# Swapping Residues on a Minibinder for a DUF4403 Family Protein

The target is a DUF4403 family protein from Actinomycetes, and the binder is an 84-residue minibinder.

Target sequence: MQTPPPEVSYAAWGRAFFREAVSVERVLAAVNVLSGQPVDLGPLGVGPGRVARVTAQGAIGEAWGHRVGDDPVAFAVRLPVAVTFTLDLGVDKQVFAADLEVPLLITGRARADLTITLDIEPPRPHQIVVDLRAQGLRASLTKHAARVQGELQRFVARYVAREVEKDYVLRVRTIDVSAAIDRALVTLAPQRPV

Starting binder sequence, the first template: QKEFSKNSLFFFFFLDDDDDDHHEGRRERRRRKREMLSFWISILELFLEIVKKKGGDNTDNVIKIIEKLIKEMEEELLEEEEEQ

In silico complex, binder last:
Amino acid sequence: MQTPPPEVSYAAWGRAFFREAVSVERVLAAVNVLSGQPVDLGPLGVGPGRVARVTAQGAIGEAWGHRVGDDPVAFAVRLPVAVTFTLDLGVDKQVFAADLEVPLLITGRARADLTITLDIEPPRPHQIVVDLRAQGLRASLTKHAARVQGELQRFVARYVAREVEKDYVLRVRTIDVSAAIDRALVTLAPQRPV
Amino acid sequence: QKEFSKNSLFFFFFLDDDDDDHHEGRRERRRRKREMLSFWISILELFLEIVKKKGGDNTDNVIKIIEKLIKEMEEELLEEEEEQ
């Protein structure tokens, strides 16, 4: 029989519990509910319209990150966003792509009602890394590429800031520890005979 | 393929808005439309640069088409700015 681990104070136990409960893996899993959403800007009817289409199609990829603090428990997370812009003229098709890295600072908060909340600090536009690629061009060096980069930074920052406040994200940003315990106790019940 | 998508990012820029605050919603909707038009113009100008540098047999025709599209969108943007 092994000796039990040493007894600790409730305060020490609570700190250890919180650190284990709010792991980088669980934070990334919560953020990755965003990565399951398609981002499709659709065809944008342009000009006389019948022969030309400008489309933007995007995808939110899987986030990555690491712990950056223990008091408070905090994580630096990067959310990748890929957007493809297409101009289809029927007889000619032009494409360029933007790869963005959106930084999120996420802090775990213990609440008085025995809930854990994930505070997500939205990015400012200048914090978003953008890599514009065009066929045979270093797009980052042109005047129009710089303008497009700046506009993408602003649009994506606003998009992410609003998206993290939607109900499907709010549900994973809040962990009700009491409810989680109740769910665990259900799995301990004897299986019902049929 | 869909002509028009209601995906999250597109809703943000065009806002297919069920919010019924007519004064605030209408002004904000018009501002977002102007921002989206300006963004499209910037995208088309970047495409124009790509085509001019790439060259090829149909380059002159493609350039004319893109320049026409930019002009039409600039006219639409001007109309949106005048509807104050």

Every structure and every binding outcome described here is computed by a model; none has been measured in a laboratory.

## Step 1: I43Y

Binder I43 sits on helix 1 and makes apolar contact with target F85, F96 and V148. What happens if it becomes tyrosine, which is larger, aromatic and carries a hydroxyl?

Result: I43Y is expected to be a weaker binder than the template, which stays as it was. The binder settles into a different pose, where Y43 touches target L87, L89, Q94 and L141 and its side chain hydrogen-bonds to the backbone of L87. The likely reason is size: tyrosine is too bulky for the place isoleucine fills.

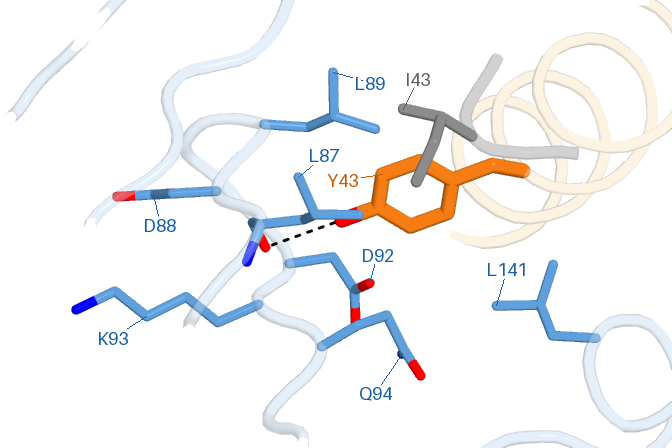
Close-up of I43Y, with the old binder laid onto the new pose: old side chain gray, new one orange, and target residues L87, D88, L89, D92, K93, Q94 and L141 blue. Here and below, any dashes link polar atoms that lie close in one sampled model; the discussion ignores those that don't recur across predictions.

## Step 2: S38K + I50W + E72M

All three binder residues are on helices. S38 lies close to target E151 with little real contact, I50 nestles against target F96, A134 and L137, and E72 grazes target G47 and P48. Can a lysine, a tryptophan and a methionine do more?

Result: the trio underperforms the template in silico, and the template is kept. K38 finds no lasting partner, W50 touches only A134 and A139, and M72 still just grazes G47. The pose shifts, and binder F39 loses L152 while F10 gains A56, V83 and F85. Tryptophan's bulk may cost I50's contacts with F96 and L137, but the three swaps cannot be separated.

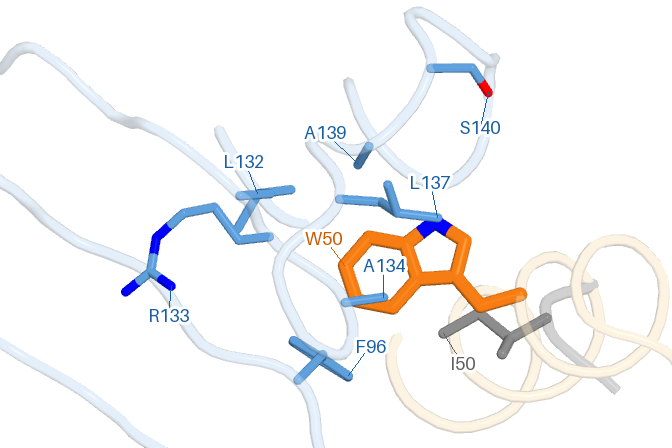
Close-up of I50W, with target residues F96, L132, R133, A134, L137, A139 and S140.

## Step 3: L44Y

Binder L44, on helix 1, sits lightly against target V54 and L87. Would a tyrosine make more of this spot?

Result: L44Y is disfavored by the calculation, so the template does not change. The binder adopts a different pose, in which Y44 rests on target P48 and its side chain hydrogen-bonds to that residue's backbone. One new hydrogen bond does not rescue the swap. Probably the larger side chain cannot be housed in the original arrangement.

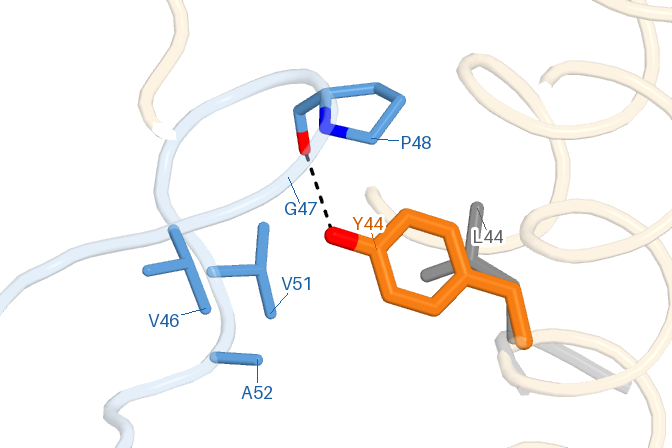
Close-up of L44Y, with the old binder laid onto the new pose and target residues V46, G47, P48, V51 and A52.

## Step 4: V51H

Binder V51, further along helix 1, touches target Q94. Acidic D92 is nearby on the target. Does a histidine, which can hydrogen-bond, improve on valine?

Result: V51H comes out level with the template, which is retained. H51 does form a hydrogen bond with target D92, and binder E28 gains a salt bridge with R162. But as the pose shifts, neighboring binder F47 gives up F85, T86 and V95, picking up L89 instead. The polar gain is perhaps offset by that lost apolar contact.

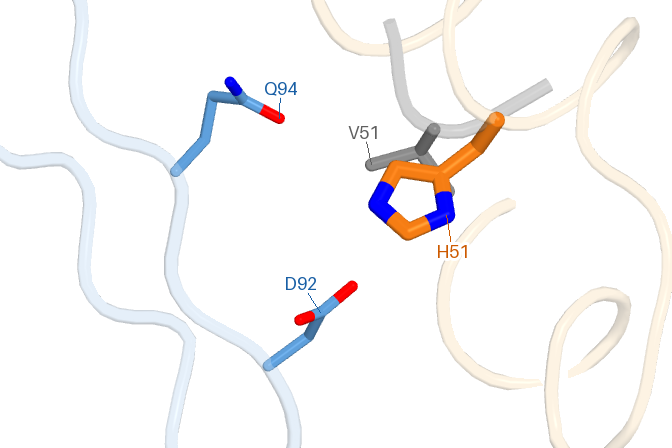
Close-up of V51H, with target residues D92 and Q94.

## Step 5: F12Y + S38F + F47D

Binder F12, in the loop before helix 1, touches target F155. S38 is only marginally near target E151. F47 is far more involved, reaching target F85, T86, L87, Q94, V95 and F96. What do a tyrosine, a phenylalanine and an aspartate do in their places?

Result: the triple swap is expected to be a much weaker binder, and the template stands. The model gives no trustworthy placement for this variant, so there are no new contacts to interpret. A plausible cause is the negative charge of D47 in a largely apolar site, though the other two swaps may contribute.

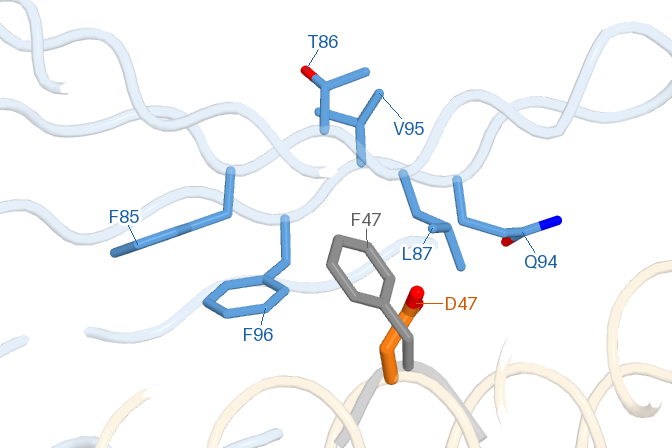
Close-up of F47D, with the variant laid onto the earlier design's pose and target residues F85, T86, L87, Q94, V95 and F96.

## Step 6: F4L + E45K

Binder F4, near the start of the chain, has no steady partner on the target. E45, on helix 1, lies against target H144 and forms a salt bridge with target R147. What follows from trimming the first and reversing the charge of the second?

Result: the calculation sees no real difference, and the template carries on unchanged. L4 is as free of contacts as F4 was. K45 keeps H144 but loses the salt bridge, as expected when lysine and arginine carry the same charge. That bridge seems to add little to the predicted strength.

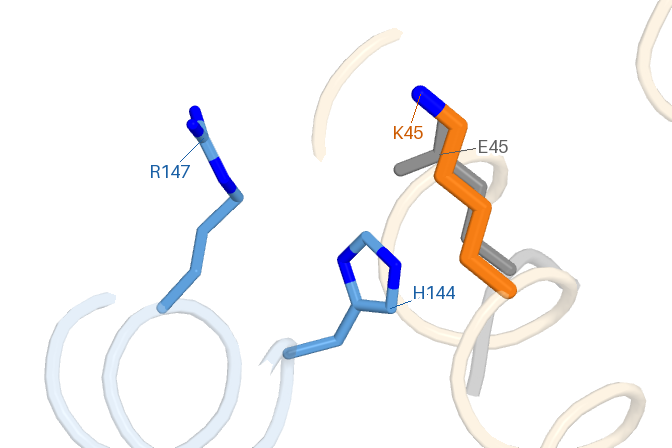
Close-up of E45K, with target residues H144 and R147.

## Step 7: F10D + E35L + I66Y

Binder F10, in the loop, covers target L41. E35, on helix 1, forms a salt bridge with target R158. I66, on helix 2, touches target L87. How does the design respond to an acid, a leucine and a tyrosine at these places?

Result: this variant underperforms in silico, and the template is kept. D10 and L35 hold no steady contact. Y66 does gain, touching L87 and L89 and hydrogen-bonding to D92, while F47 loses F85 in the shifted pose. Replacing an apolar ring with a charge at position 10 may hurt, but the blame cannot be divided.

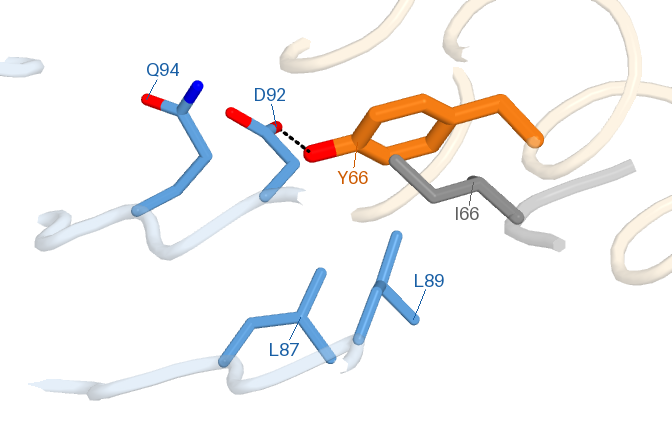
Close-up of I66Y, with target residues L87, L89, D92 and Q94.

## Step 8: D21F

Binder D21 closes a run of six aspartates in the loop before helix 1 and touches nothing on the target. Does it matter if this acid becomes phenylalanine?

Result: D21F outperforms the template in silico and becomes the new template. F21 has no target contact either. The pose shifts, and I50 loses L137 while L69 loses A52. The contacts therefore do not explain the gain; an effect within the binder itself is possible, but not shown.

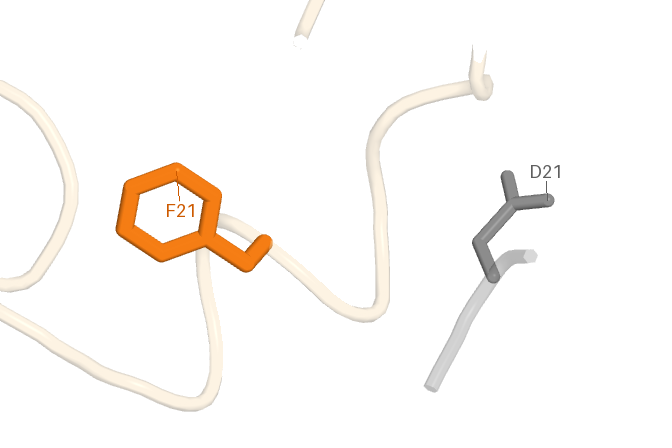
Close-up of D21F, with the old binder laid onto the new pose; no target residue is close enough to be drawn.

## Step 9: F12L + D16N

In the current template, binder F12 touches target L41 and Y159, and D16 comes just within reach of target R162. Both are in the loop. What if the ring becomes a smaller leucine and the acid a neutral asparagine?

Result: the pair is predicted to bind about as well as the template, which remains in place. L12 touches Y159 and R162, and N16 has no steady contact. Elsewhere, binder L9 reaches V39 and L69 regains A52. Leucine is still apolar, which may be enough at this flexible edge.

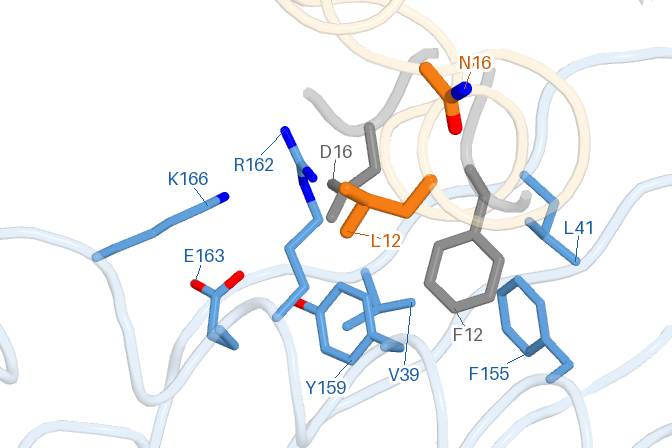
Close-up of F12L and D16N, with target residues V39, L41, F155, Y159, R162, E163 and K166.

## Step 10: I66L

Binder I66, on helix 2, touches target L87. Does the exact shape of the aliphatic side chain count here, or will leucine serve equally?

Result: I66L is neither favored nor disfavored, and the template keeps its isoleucine. L66 makes the same contact with L87. The two side chains match in size and polarity, which probably accounts for the tie.

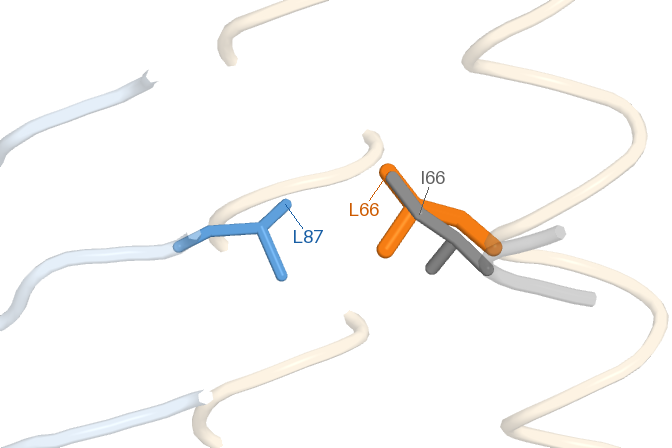
Close-up of I66L, with target residue L87.

## Step 11: F13A

Binder F13, in the loop, lies against target F155. How much does the design depend on that ring?

Result: removing it leaves the predicted strength essentially unchanged, and the template is not replaced. A13 has no steady target contact, while L69 regains A52 as the pose shifts. The F155 contact appears to be dispensable, perhaps because other apolar contacts carry the interface.

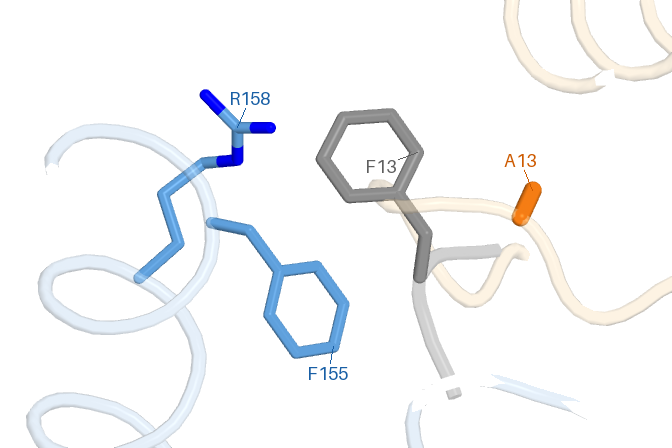
Close-up of F13A, with target residues F155 and R158.

## Step 12: N7D + F13A + I50M

F13A returns, with two companions. Binder N7, in the loop, has no steady partner, and I50, on helix 1, touches target F96 and A134. What do an aspartate at 7 and a methionine at 50 add?

Result: the combination is expected to be a weaker binder than the template, which holds its place. D7 and A13 touch nothing, while M50 keeps F96 and A134 and even adds L137. Binder L69 loses V46. Since F13A alone makes no difference, suspicion falls on N7D, I50M or the combination, and the contacts do not say which.

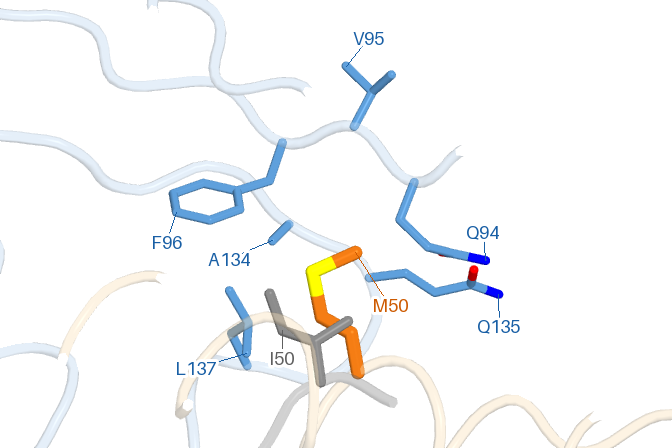
Close-up of I50M, with target residues Q94, V95, F96, A134, Q135 and L137.

## Step 13: L9P + F47Y + V62K

Binder L9, in the loop, touches target L41. F47 spans target F85, T86, L87, Q94, V95 and F96. V62, on helix 2, meets target L89 and D92. What happens when these become proline, tyrosine and lysine?

Result: the trio is favored by the calculation and becomes the new template. P9 has no steady contact. Y47 keeps L87, Q94 and F96, adds L89 and hydrogen-bonds to D92, while K62 forms a salt bridge with that same aspartate. Pairing polar and positive groups with acidic D92 likely helps, though no single swap can claim the gain.

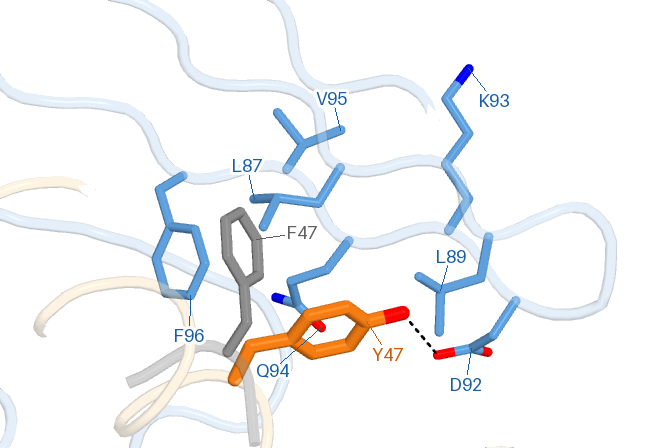
Close-up of F47Y, with target residues L87, L89, D92, K93, Q94, V95 and F96.

## Step 14: I43V + K53E

Binder I43 now touches target F85, L87, F96 and V148. K53, near the end of helix 1, hydrogen-bonds to target S140 and rests on L141. Can a slightly smaller side chain and a reversed charge serve here?

Result: the pair outperforms the template in silico and is carried forward. V43 keeps all four of isoleucine's contacts. E53 keeps S140 and L141 and adds a salt bridge with target R138. That match of opposite charges is a reasonable explanation, but the swaps are not tested apart.

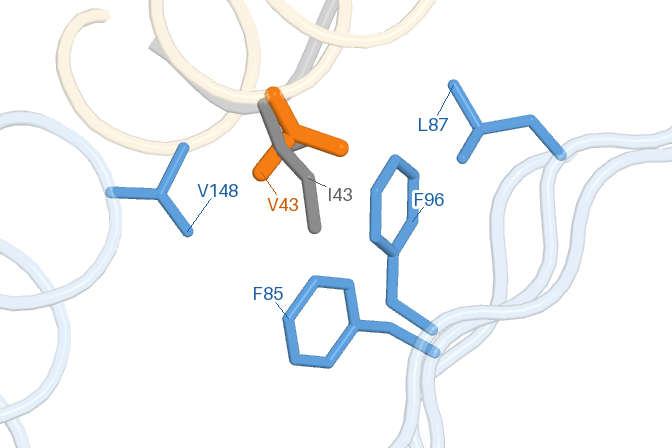
Close-up of I43V, with target residues F85, L87, F96 and V148.

## Step 15: E45K + L69S

E45K is back, this time beside a change on helix 2. Binder E45 forms a salt bridge with target R147, and L69 touches target V46 and A52. What is lost if these become lysine and serine?

Result: very little, by the model's reckoning; the two designs are on a par and the template stays. K45 only grazes H144, S69 only grazes R50 and V51, and binder I65 loses V91. Both positions seem to be at the tolerant margin of the interface.

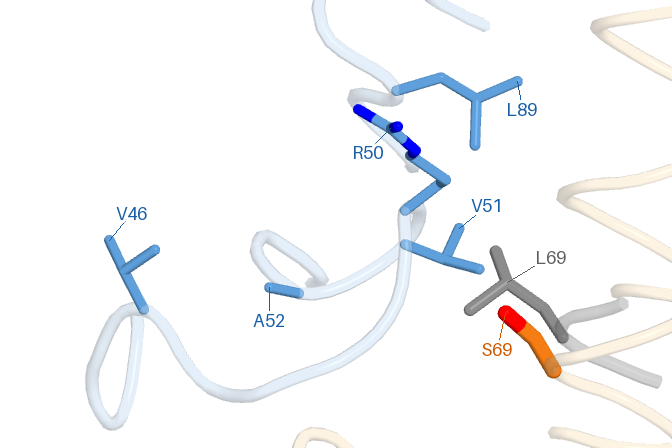
Close-up of L69S, with target residues V46, R50, V51, A52 and L89.

## Step 16: R32A + E49Q + I65L

Binder R32 sits near target R162, two positive charges together. E49 touches target L141 and H144, and I65, on helix 2, touches L89 and V91. Does removing two charges and reshaping an aliphatic residue change the picture?

Result: the calculation rates the variant about equal to the template, which is retained. A32 has no contact, Q49 keeps both of its neighbors, and L65 keeps L89 but not V91. The replacements preserve most contacts, which may explain the balance.

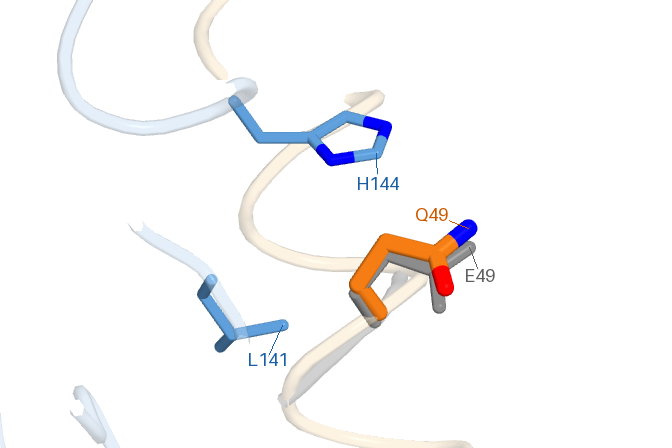
Close-up of E49Q, with target residues L141 and H144.

## Step 17: E28Q + Y47K + E53D

Binder E28, early in helix 1, comes just within reach of target R162. Y47 touches target L87, L89, Q94 and F96 and hydrogen-bonds to D92. E53 has its salt bridge with R138, its hydrogen bond to S140 and its contact with L141. What do a glutamine, a lysine and a shorter acid do here?

Result: the variant is strongly disfavored, and the template is unchanged. In a different pose, Q28 and D53 have no steady contact. K47 touches V51, and its side chain hydrogen-bonds to the backbone of V51 and L89. The loss of an aromatic ring at position 47 is a likely factor, though three swaps are in play.

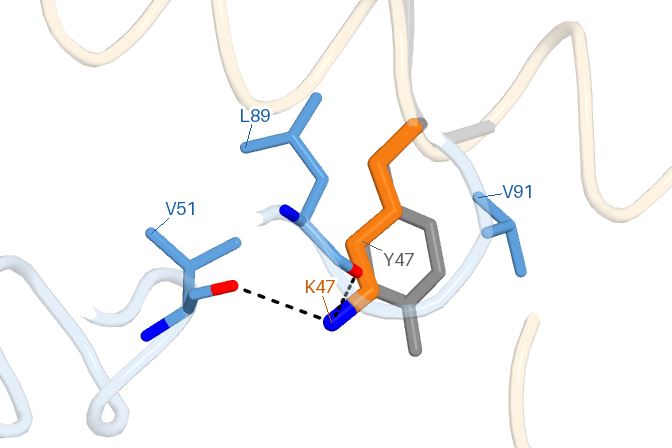
Close-up of Y47K, with the old binder laid onto the new pose and target residues V51, L89 and V91.

## Step 18: E35L + S38R + K68E

Binder E35 touches target F155 and forms a salt bridge with R158. S38 hydrogen-bonds to target E151, and K68, on helix 2, has no steady partner. How does the design fare with leucine, arginine and glutamate instead?

Result: the trio is expected to be a stronger binder and replaces the template. L35 still rests on R158, R38 lies against E151, and E68 reaches P48. As the pose shifts, E28 forms a salt bridge with R158. Placing positive R38 beside acidic E151 probably suits the target, but the credit remains shared.

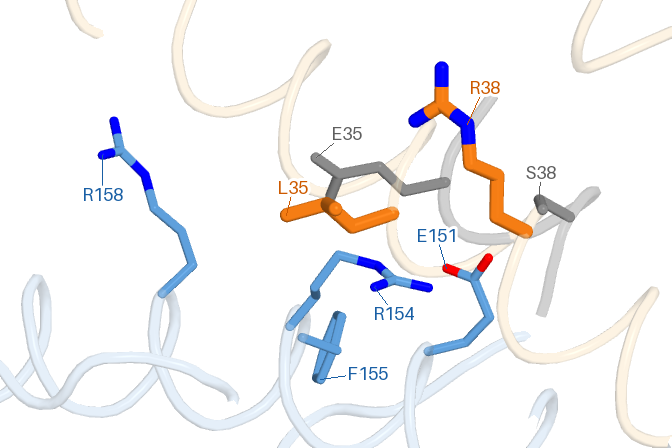
Close-up of E35L and S38R, with target residues E151, R154, F155 and R158.

## The Final Design

The template after step 18 is the overall best. It combines D21F, L9P + F47Y + V62K, I43V + K53E and E35L + S38R + K68E, and is predicted to be a far stronger binder than the starting design.

Final binder sequence: QKEFSKNSPFFFFFLDDDDDFHHEGRRERRRRKRLMLRFWISVLELYLEIVKEKGGDNTDNKIKIIEELIKEMEEELLEEEEEQ

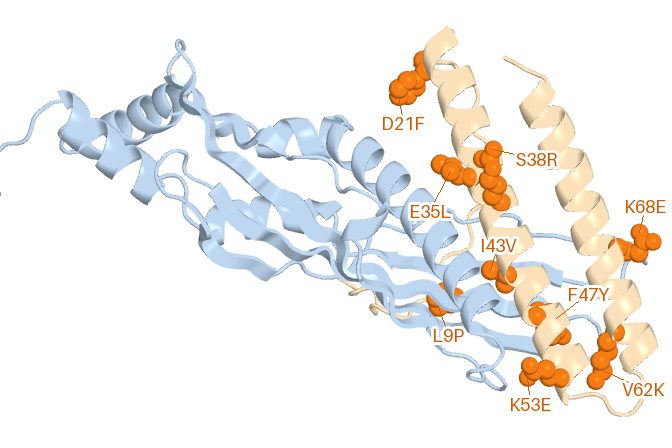
The whole final complex, with the target pale blue, the binder pale orange, and the side chains that differ from the start shown as orange spheres.

## What This Target Wants from a Binder

The predictions favor an apolar stripe along helix 1, set against target F85, L87, F96, L141 and V148. Binder positions 39, 40, 43, 44, 46, 47 and 50 carry it. Position 43 suits a compact aliphatic: valine is accepted within a successful pair, while tyrosine alone does worse. Position 44 also prefers leucine to tyrosine. At 50, isoleucine is the safest choice, since the variants with tryptophan or methionine both fall behind, though always in company.

Position 47 favors an aromatic side chain. Phenylalanine works, and tyrosine belongs to a favored trio and reaches D92. The variants carrying aspartate or lysine there fare far worse, again with other swaps present.

Around the stripe, the predictions favor charges that complement the target: lysine at 62 facing D92, arginine at 38 near E151, and glutamate at 53 near R138. Each arrives in a favored group, so its own share is unknown. Complementary charge is not always decisive, because reversing E45 beside R147 changes little. Leucine at 35 appears in both a losing and a winning trio, so its value seems to depend on its surroundings.

Some places are forgiving. Position 66 takes isoleucine or leucine equally, and the ring at 13 can go without a predicted cost. The gain from D21F is a reminder that a residue touching nothing on the target can still matter, for reasons the contacts do not reveal.

What to avoid, on this evidence, is extra bulk at 43 and 44, and a charge in place of the aromatic at 47.